# Antibody replacements against a conserved virulence factor B S1 domain protein

The target was the conserved virulence factor B first S1 domain-containing protein from Bacteroidota.

Target sequence: MEIGKTNRLKAARTTEFGFFLVDEEGNEVLLPNAYVSEELKLDDEIDVFIYRDSENRIVATTLKPYVELEEFAYLKVNQVNKFGAFLDWGLLKDLMVPFSEQNERMEEGNSYVIFMFMDESS

Starting antibody Fv, with heavy (HC) and light (LC) chains each numbered sequentially: VH: QVQLQQSGAEVKKPGESLKISCKGSGYSFTEYFIGWVRQMPGKGLEWMGIIVLARSKTRYSPSFQGQVTISADKSISTAYMQWSSLKASDTAMYYCARVGVISRSTNVIVLAGGFDIWGQGTMVTVSS VL: DIQMTQSPSTLSASVGDRVTITCRASQSIDSDVAWYQQKPGKAPKLLIYQTSKLASGVPSRFSGSESGTEFTLTISSLQPDDFATYYCQQYSVIPWTFGQGTKLEIK

This is the structural model for those sequences.
Amino acid sequence: MEIGKTNRLKAARTTEFGFFLVDEEGNEVLLPNAYVSEELKLDDEIDVFIYRDSENRIVATTLKPYVELEEFAYLKVNQVNKFGAFLDWGLLKDLMVPFSEQNERMEEGNSYVIFMFMDESS
Amino acid sequence: QVQLQQSGAEVKKPGESLKISCKGSGYSFTEYFIGWVRQMPGKGLEWMGIIVLARSKTRYSPSFQGQVTISADKSISTAYMQWSSLKASDTAMYYCARVGVISRSTNVIVLAGGFDIWGQGTMVTVSS
Amino acid sequence: DIQMTQSPSTLSASVGDRVTITCRASQSIDSDVAWYQQKPGKAPKLLIYQTSKLASGVPSRFSGSESGTEFTLTISSLQPDDFATYYCQQYSVIPWTFGQGTKLEIK
Repeated sequence: MEIGKTNRLKAARTTEFGFFLVDEEGNEVLLPNAYVSEELKLDDEIDVFIYRDSENRIVATTLKPYVELEEFAYLKVNQVNKFGAFLDWGLLKDLMVPFSEQNERMEEGNSYVIFMFMDESS
Repeated sequence: QVQLQQSGAEVKKPGESLKISCKGSGYSFTEYFIGWVRQMPGKGLEWMGIIVLARSKTRYSPSFQGQVTISADKSISTAYMQWSSLKASDTAMYYCARVGVISRSTNVIVLAGGFDIWGQGTMVTVSS
Repeated sequence: DIQMTQSPSTLSASVGDRVTITCRASQSIDSDVAWYQQKPGKAPKLLIYQTSKLASGVPSRFSGSESGTEFTLTISSLQPDDFATYYCQQYSVIPWTFGQGTKLEIK
């Protein structure tokens, strides 16, 4: 499975928290209940976006972000608080840009051109 | 001192290959993008393409797709443009320029936009 | 692709004049427009980014604005150093595109 992109995965098992989806290699990812449709059944194949959440956990969503890995997008700042700016990328939680990483202040309500990537910092 | 230093002027014949360079100094090279801009004699500015240095990802203007190759060597903070076979119509000034960046996080680069630092230009003359 | 149509092609003005230069985008774009100044034999210099923000070291007599698909560079009181060619650029949508340029000449 490819983090930061849309993947086609199979619903392998259910839990109280959602469905675990599986790739061809047997790797699993959680699709939380918030995204589970009433029509989803075991062994169905579905398209999901795979990303890391705020706790650095790999999760799936059926929502389609406005941008995927290695793409440009134009995203709006929904809010600014003491921690940073929060960009609307089409998911339930915004994409946070910490204040300490900003060379100049991003402003609430403004939109910015962005490039999504995965740093090879590991 | 933030700057982009380009390779010197070139005089070439049609059909010859060429690789010109753009070396960044005074800043963290891979945190930014490098764009290339053509200016034909007496004409305006034309966007040729960009390279996202963090990932060596290139995007080309449709007018230049397949005509030139943009690349970089991150170990020496240098971007390149190459032609495999020059034409007389390639005679122009070629600029490299850095794209302004507001922020770089683990997963996103936020652009300020605009080309905030320019190289001095490389004049390329292609004549029979 | 987005065309940026810049007008006028040439503008004659005197020191102290207020001048405006416009660019019209061929379709709706957001505020991702930059303005550049270029003098003969020199590289372009960034004046304005994000439609209205001054680049570092640029005098406050330069300003940028937008209305609909029209973007405007204004010089409030023209100085001798301001005679140059000016370009707009959109960077909202790839491919990024420049306007054709406006040559600002001494009257």

All structures and binding effects were predicted by computation, and none was measured experimentally.

## Trial 1: HC Val52→Leu

HC Val52, in CDR-H2, rested against target Phe72 and Phe115. Replacing it with leucine left computed binding essentially unchanged, and the starting design remained the incumbent. Leucine kept only the Phe115 contact, so its extra length apparently added no useful packing.

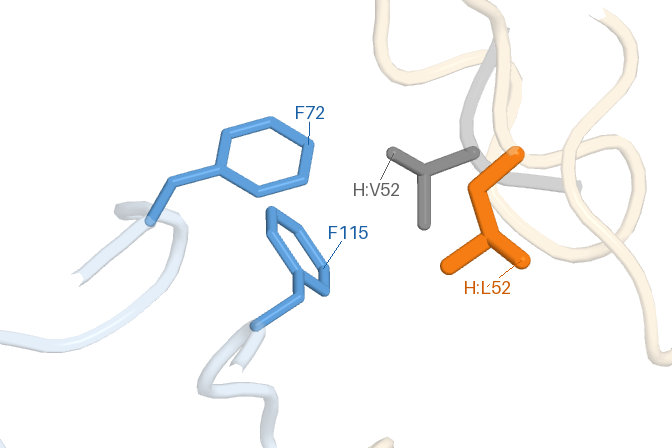
HC Val52→Leu beside target Phe72 and Phe115, with the old side chain gray, the new one orange and target residues blue. Only one of the repeated predictions is pictured each time, with dashes for its possible hydrogen bonds; the text counts only contacts that most of the models share.

## Trial 2: HC Val52→Tyr, Ser105→Arg and Ile109→Met

HC Val52 touched target Phe72 and Phe115. In CDR-H3, Ser105 grazed target Glu101 and Phe117, while Ile109 hydrogen-bonded to the Phe115 backbone and met Phe117. The combination was computed to be unfavorable. Arginine formed a salt bridge with Glu101, methionine preserved the old contacts, and tyrosine exchanged Phe72 for Phe117. HC Arg55 and Lys57 lost their aromatic contacts, perhaps crowded by tyrosine.

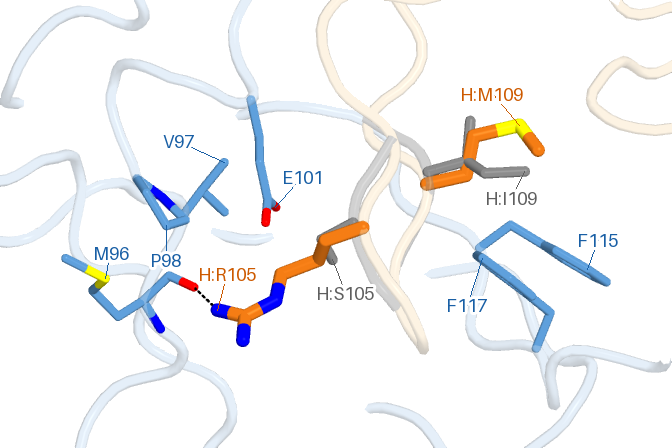
HC Ile109→Met and Ser105→Arg with target Met96, Glu101, Phe115 and Phe117.

## Trial 3: HC Ala54→Asp, Thr106→Pro and Ala112→Gly

HC Ala54 had no stable target partner, Thr106 shared a backbone hydrogen bond with target Asp119, and Ala112 brushed target Glu104. Computed binding went down. Proline, which lacks an amide hydrogen, lost the Asp119 bond, and neither aspartate nor glycine engaged the target. The missing bond or a looser loop may have contributed.

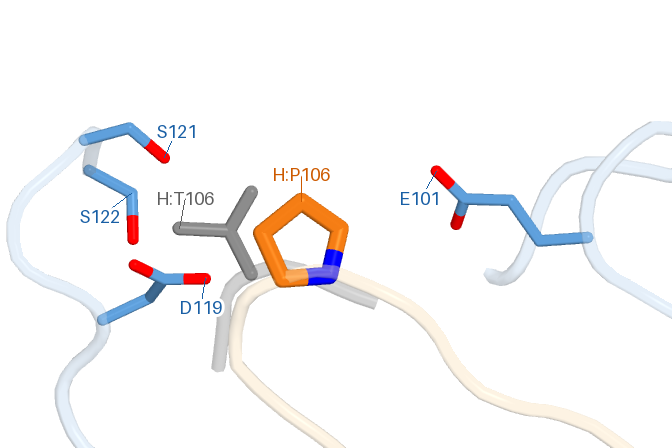
HC Thr106→Pro near target Glu101 and Asp119.

## Trial 4: HC Tyr32→Trp, HC Leu111→Tyr and LC Tyr49→Trp

HC Tyr32 skimmed target Asn103, HC Leu111 held Val113 through backbone and side chain, and LC framework Tyr49 hydrogen-bonded to Glu104. These replacements were expected to reduce affinity sharply. The complex could not be modelled reliably, so crowding by the larger rings was only a conjecture.

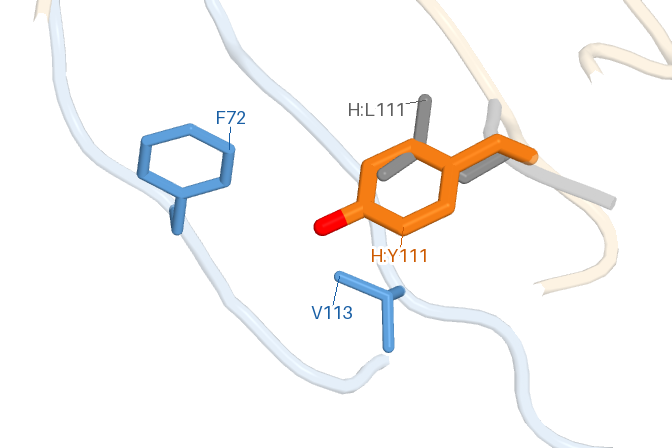
HC Leu111→Tyr with target Phe72 and Val113.

## Trial 5: HC Val108→Leu

HC Val108, in CDR-H3, sat among target Leu95, Ile114 and Met116. Leucine was computed to be neutral and was not kept. It lost Leu95 but retained the other partners, suggesting that this hydrophobic patch tolerated different aliphatic shapes.

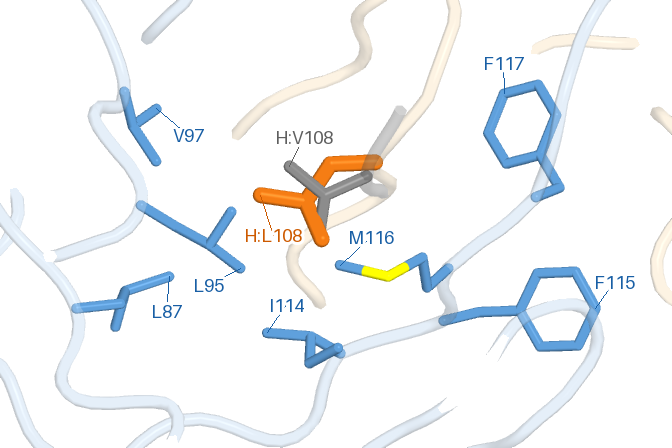
HC Val108→Leu among target Leu95, Ile114 and Met116.

## Trial 6: HC Ala112→Pro

HC Ala112 made only glancing contact with target Glu104. With proline there, computed binding went down steeply. Proline found no lasting partner, and HC Ile102 lost target Met106. The contacts explained little of so large an effect; the rigid ring may have strained CDR-H3.

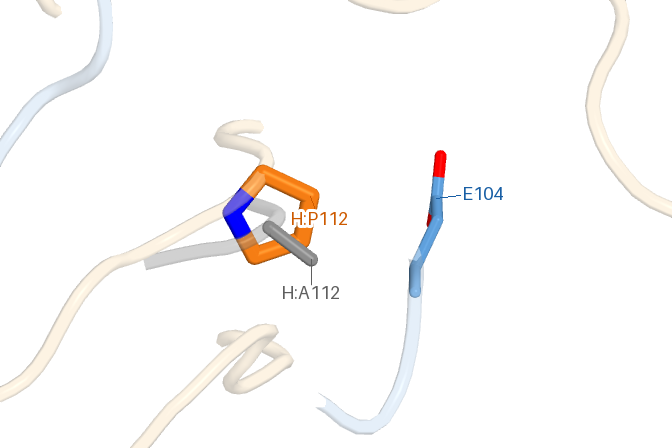
HC Ala112→Pro near target Glu104.

## Trial 7: HC Val110→Pro, HC Leu111→Phe and LC Ile94→Val

HC Val110 nestled against target Met106, Tyr112 and Ile114, HC Leu111 paired with Val113, and LC Ile94 touched Phe72. The set was computed to be highly unfavorable. No dependable binding geometry emerged. Proline might have distorted the paired backbones, but its effect was not isolated.

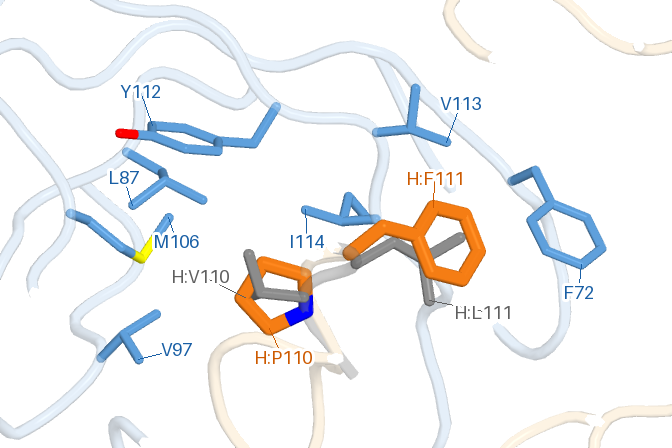
HC Val110→Pro and Leu111→Phe with target Met106, Tyr112, Val113 and Ile114.

## Trial 8: HC Val108→Ile

HC Val108 contacted target Leu95, Ile114 and Met116. Isoleucine was expected to leave affinity about the same, and valine stayed. This time the Ile114 contact disappeared, again suggesting little benefit from an extra carbon.

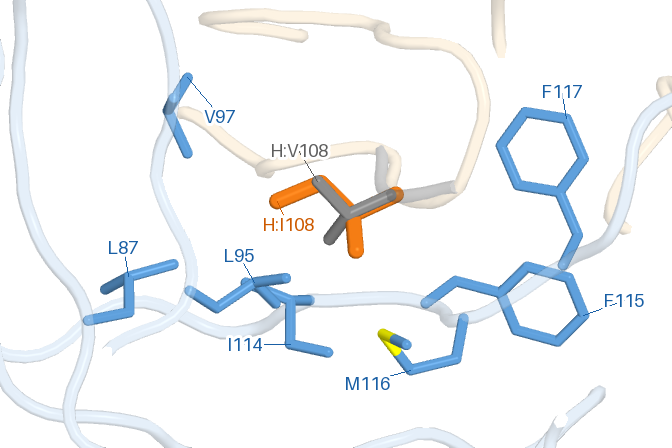
HC Val108→Ile among target Leu95, Ile114 and Met116.

## Trial 9: HC Ile109→Leu, HC Leu111→Pro and LC Ser92→Gly

HC Ile109 and Leu111 formed backbone hydrogen bonds with target Phe115 and Val113, respectively, while LC Ser92 grazed Tyr74 and Val113. Computed binding held level, and the incumbent stood. Leucine lay against Phe115 and Phe117; proline lost the Val113 bond but touched Val113 and Ile114. New backbone bonds from CDR-H3 to target Glu101 and Glu104 may have compensated.

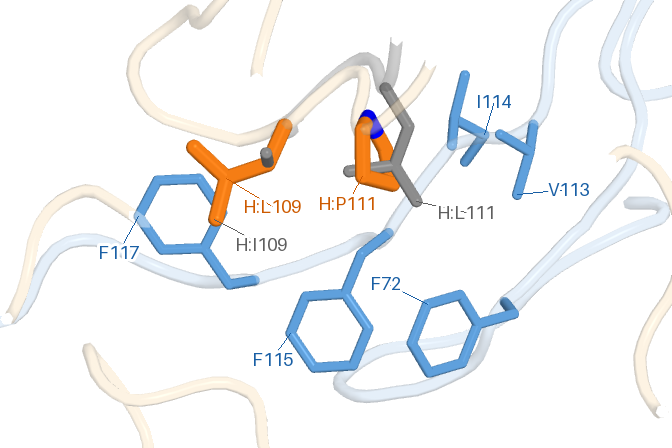
HC Ile109→Leu and Leu111→Pro with target Val113, Ile114, Phe115 and Phe117.

## Trial 10: LC Tyr91→Ala

LC Tyr91, in CDR-L3, scarcely reached target Val113. Computed binding went up with alanine, and this design became the incumbent. Alanine itself stayed peripheral, but LC Asp30 gained a hydrogen bond to target Ser111, LC Lys53 a salt bridge to Glu107, and LC Ser92 packing against Tyr74. Removing the ring possibly let the light chain settle better.

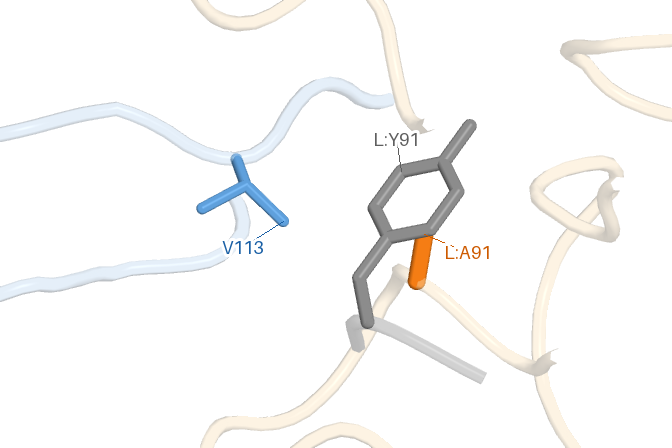
LC Tyr91→Ala near target Val113.

## Trial 11: HC Lys57→Val, HC Asn107→Arg and LC Ser92→Thr

HC Lys57 leaned on target Phe115, HC Asn107 paired with the Phe117 backbone, and LC Ser92 touched Tyr74. Together the replacements were expected to enhance affinity, and all were carried forward. The old contacts persisted, valine also reached target Glu70, and arginine added Leu95 packing and hydrogen bonds to the Arg52 and Asp53 backbones. Arginine's reach plausibly helped, although its share could not be separated.

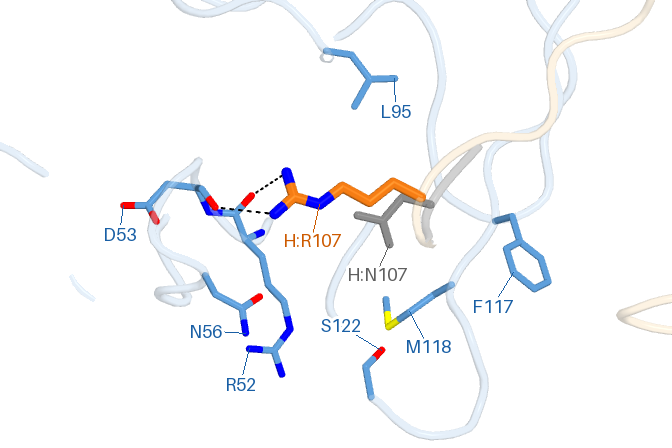
HC Asn107→Arg with target Arg52, Asp53, Leu95 and Phe117.

## Trial 12: HC Arg104→Phe, Val110→Ile and Leu111→Phe

HC Arg104 met target Phe117; HC Val110 touched Met106, Tyr112 and Ile114; and HC Leu111 contacted Phe72 and Val113. This variant was computed to be unfavorable. Those contacts survived, and HC Phe111 added Ile114 and Phe115, but HC Arg107 lost target Arg52 and LC Gln50 lost Tyr112. Added bulk may have displaced other parts of the interface.

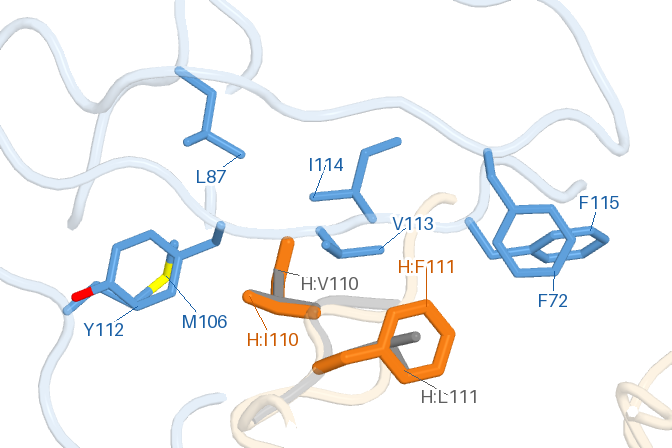
HC Val110→Ile and Leu111→Phe with target Phe72, Tyr112, Ile114 and Phe115.

## Trial 13: HC Ser105→Ala, HC Ile109→Pro and LC Gln50→Ala

HC Ser105 brushed target Glu101 and Phe117, HC Ile109 lay against Phe115 and Phe117, and LC Gln50 touched Tyr112. Computed binding went down markedly. Proline kept its packing and a backbone bond to Phe115, but LC Ala50 lost Tyr112 and HC Arg107 lost Arg52. Lost contacts or a constrained loop could have been responsible.

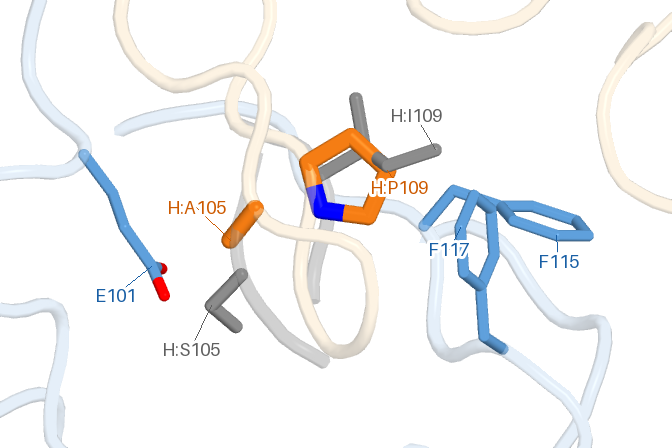
HC Ile109→Pro and Ser105→Ala with target Glu101, Phe115 and Phe117.

## Trial 14: HC Ile109→Val, HC Val110→Ile and LC Ile94→Phe

HC Ile109 spanned target Phe115 and Phe117; HC Val110 met Met106, Tyr112 and Ile114; and LC Ile94 touched Phe72. The combination was expected to reduce affinity greatly. Valine lost its packing against Phe115, isoleucine gained no partners, and phenylalanine added Val113. HC Val57 and Arg59 both lost target Glu70, suggesting that the redistributed bulk shifted CDR-H2.

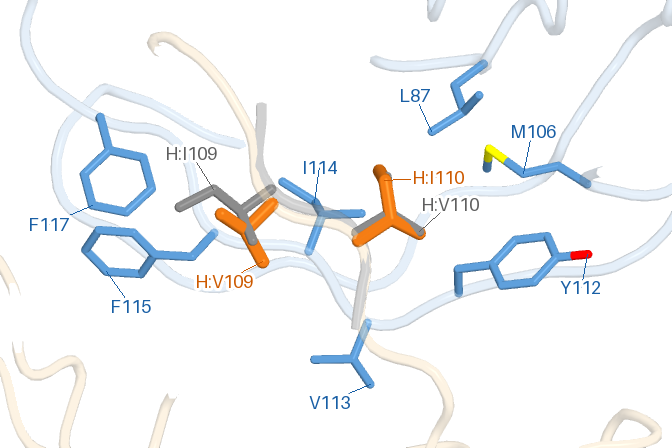
HC Val110→Ile and Ile109→Val with target Met106, Tyr112, Phe115 and Phe117.

## Trial 15: HC Val108→Ile

In the current incumbent, HC Val108 touched target Leu95 and Ile114. Isoleucine again made no appreciable difference to computed binding and was dropped. It added Val97 and Met116, so broader contact here apparently brought little benefit.

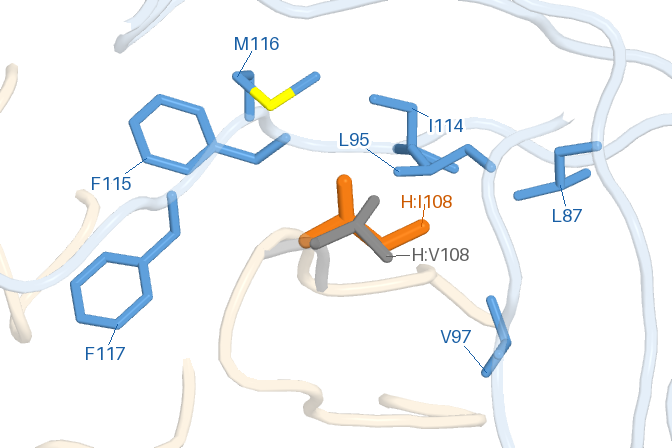
HC Val108→Ile with target Leu95, Val97, Ile114 and Met116.

## Trial 16: HC Leu111→Arg

HC Leu111 covered target Phe72 and Val113. Arginine was computed to be strongly unfavorable. It kept the Val113 packing and backbone bond but lost Phe72. Placing a charge on this nonpolar surface without a salt bridge probably carried a desolvation cost.

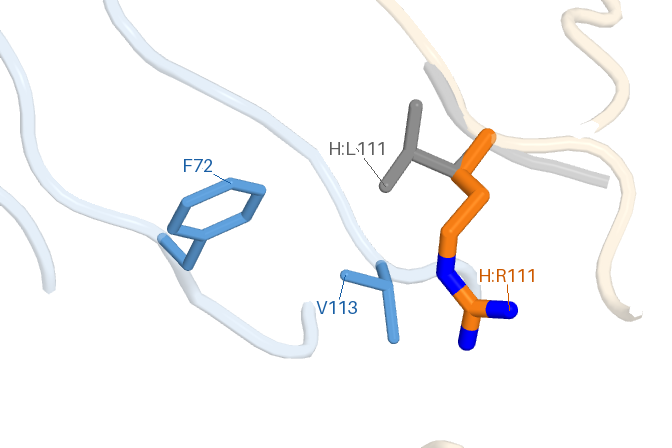
HC Leu111→Arg beside target Phe72 and Val113.

## Trial 17: HC Ala54→Glu, HC Arg104→Trp and LC Asp32→Glu

HC Ala54 and Arg104 both touched target Phe117, and LC Asp32 met Tyr74. The replacements were computed to be favorable and entered the incumbent. Each position kept its partner, LC Glu32 also reached Val113, and HC Thr106 and Arg107 gained backbone bonds with target Met118. Aromatic packing by tryptophan and the extended backbone pairing may have helped, but no replacement was tested alone.

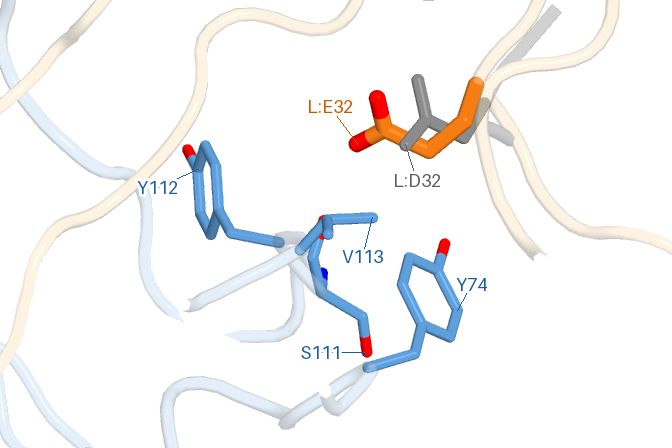
LC Asp32→Glu with target Tyr74 and Val113.

## The combined replacements

The best design carried HC Ala54→Glu, Lys57→Val, Arg104→Trp and Asn107→Arg, with LC Asp32→Glu, Tyr91→Ala and Ser92→Thr. Its interface was modelled with confidence, and computed binding had gone up greatly from the start.

Final sequence: VH: QVQLQQSGAEVKKPGESLKISCKGSGYSFTEYFIGWVRQMPGKGLEWMGIIVLERSVTRYSPSFQGQVTISADKSISTAYMQWSSLKASDTAMYYCARVGVISWSTRVIVLAGGFDIWGQGTMVTVSS VL: DIQMTQSPSTLSASVGDRVTITCRASQSIDSEVAWYQQKPGKAPKLLIYQTSKLASGVPSRFSGSESGTEFTLTISSLQPDDFATYYCQQATVIPWTFGQGTKLEIK

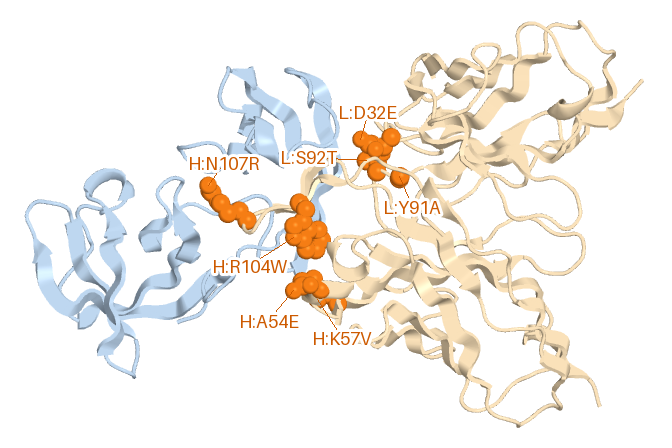
The final complex, with the target pale blue, the binder pale orange and side chains that differ from the start as orange spheres.

## What the predictions favored

The predictions favored a CDR-H3 whose backbone paired with target Asn103 and the stretch from Val113 to Asp119. Aliphatic side chains suited HC 108–111: valine, leucine or isoleucine at 108, and the original isoleucine, valine and leucine after it. Around this core, HC Phe33 and LC Ile94 covered target Phe72, CDR-L1 met Tyr74, and LC Tyr49 and Lys53 supplied polar partners for Glu104.

Predicted gains came from outside that aliphatic core. A small residue at LC 91 helped on its own. A long hydrogen-bond donor at HC 107, tryptophan at HC 104 and the other retained replacements were supported only in combination.

The clearest changes to avoid were arginine at HC 111 and proline at HC 112. Combinations containing aromatics at HC 111, isoleucine at HC 110, or proline at HC 106, 109 or 110 were also disfavored, although one with proline at HC 111 was tolerated.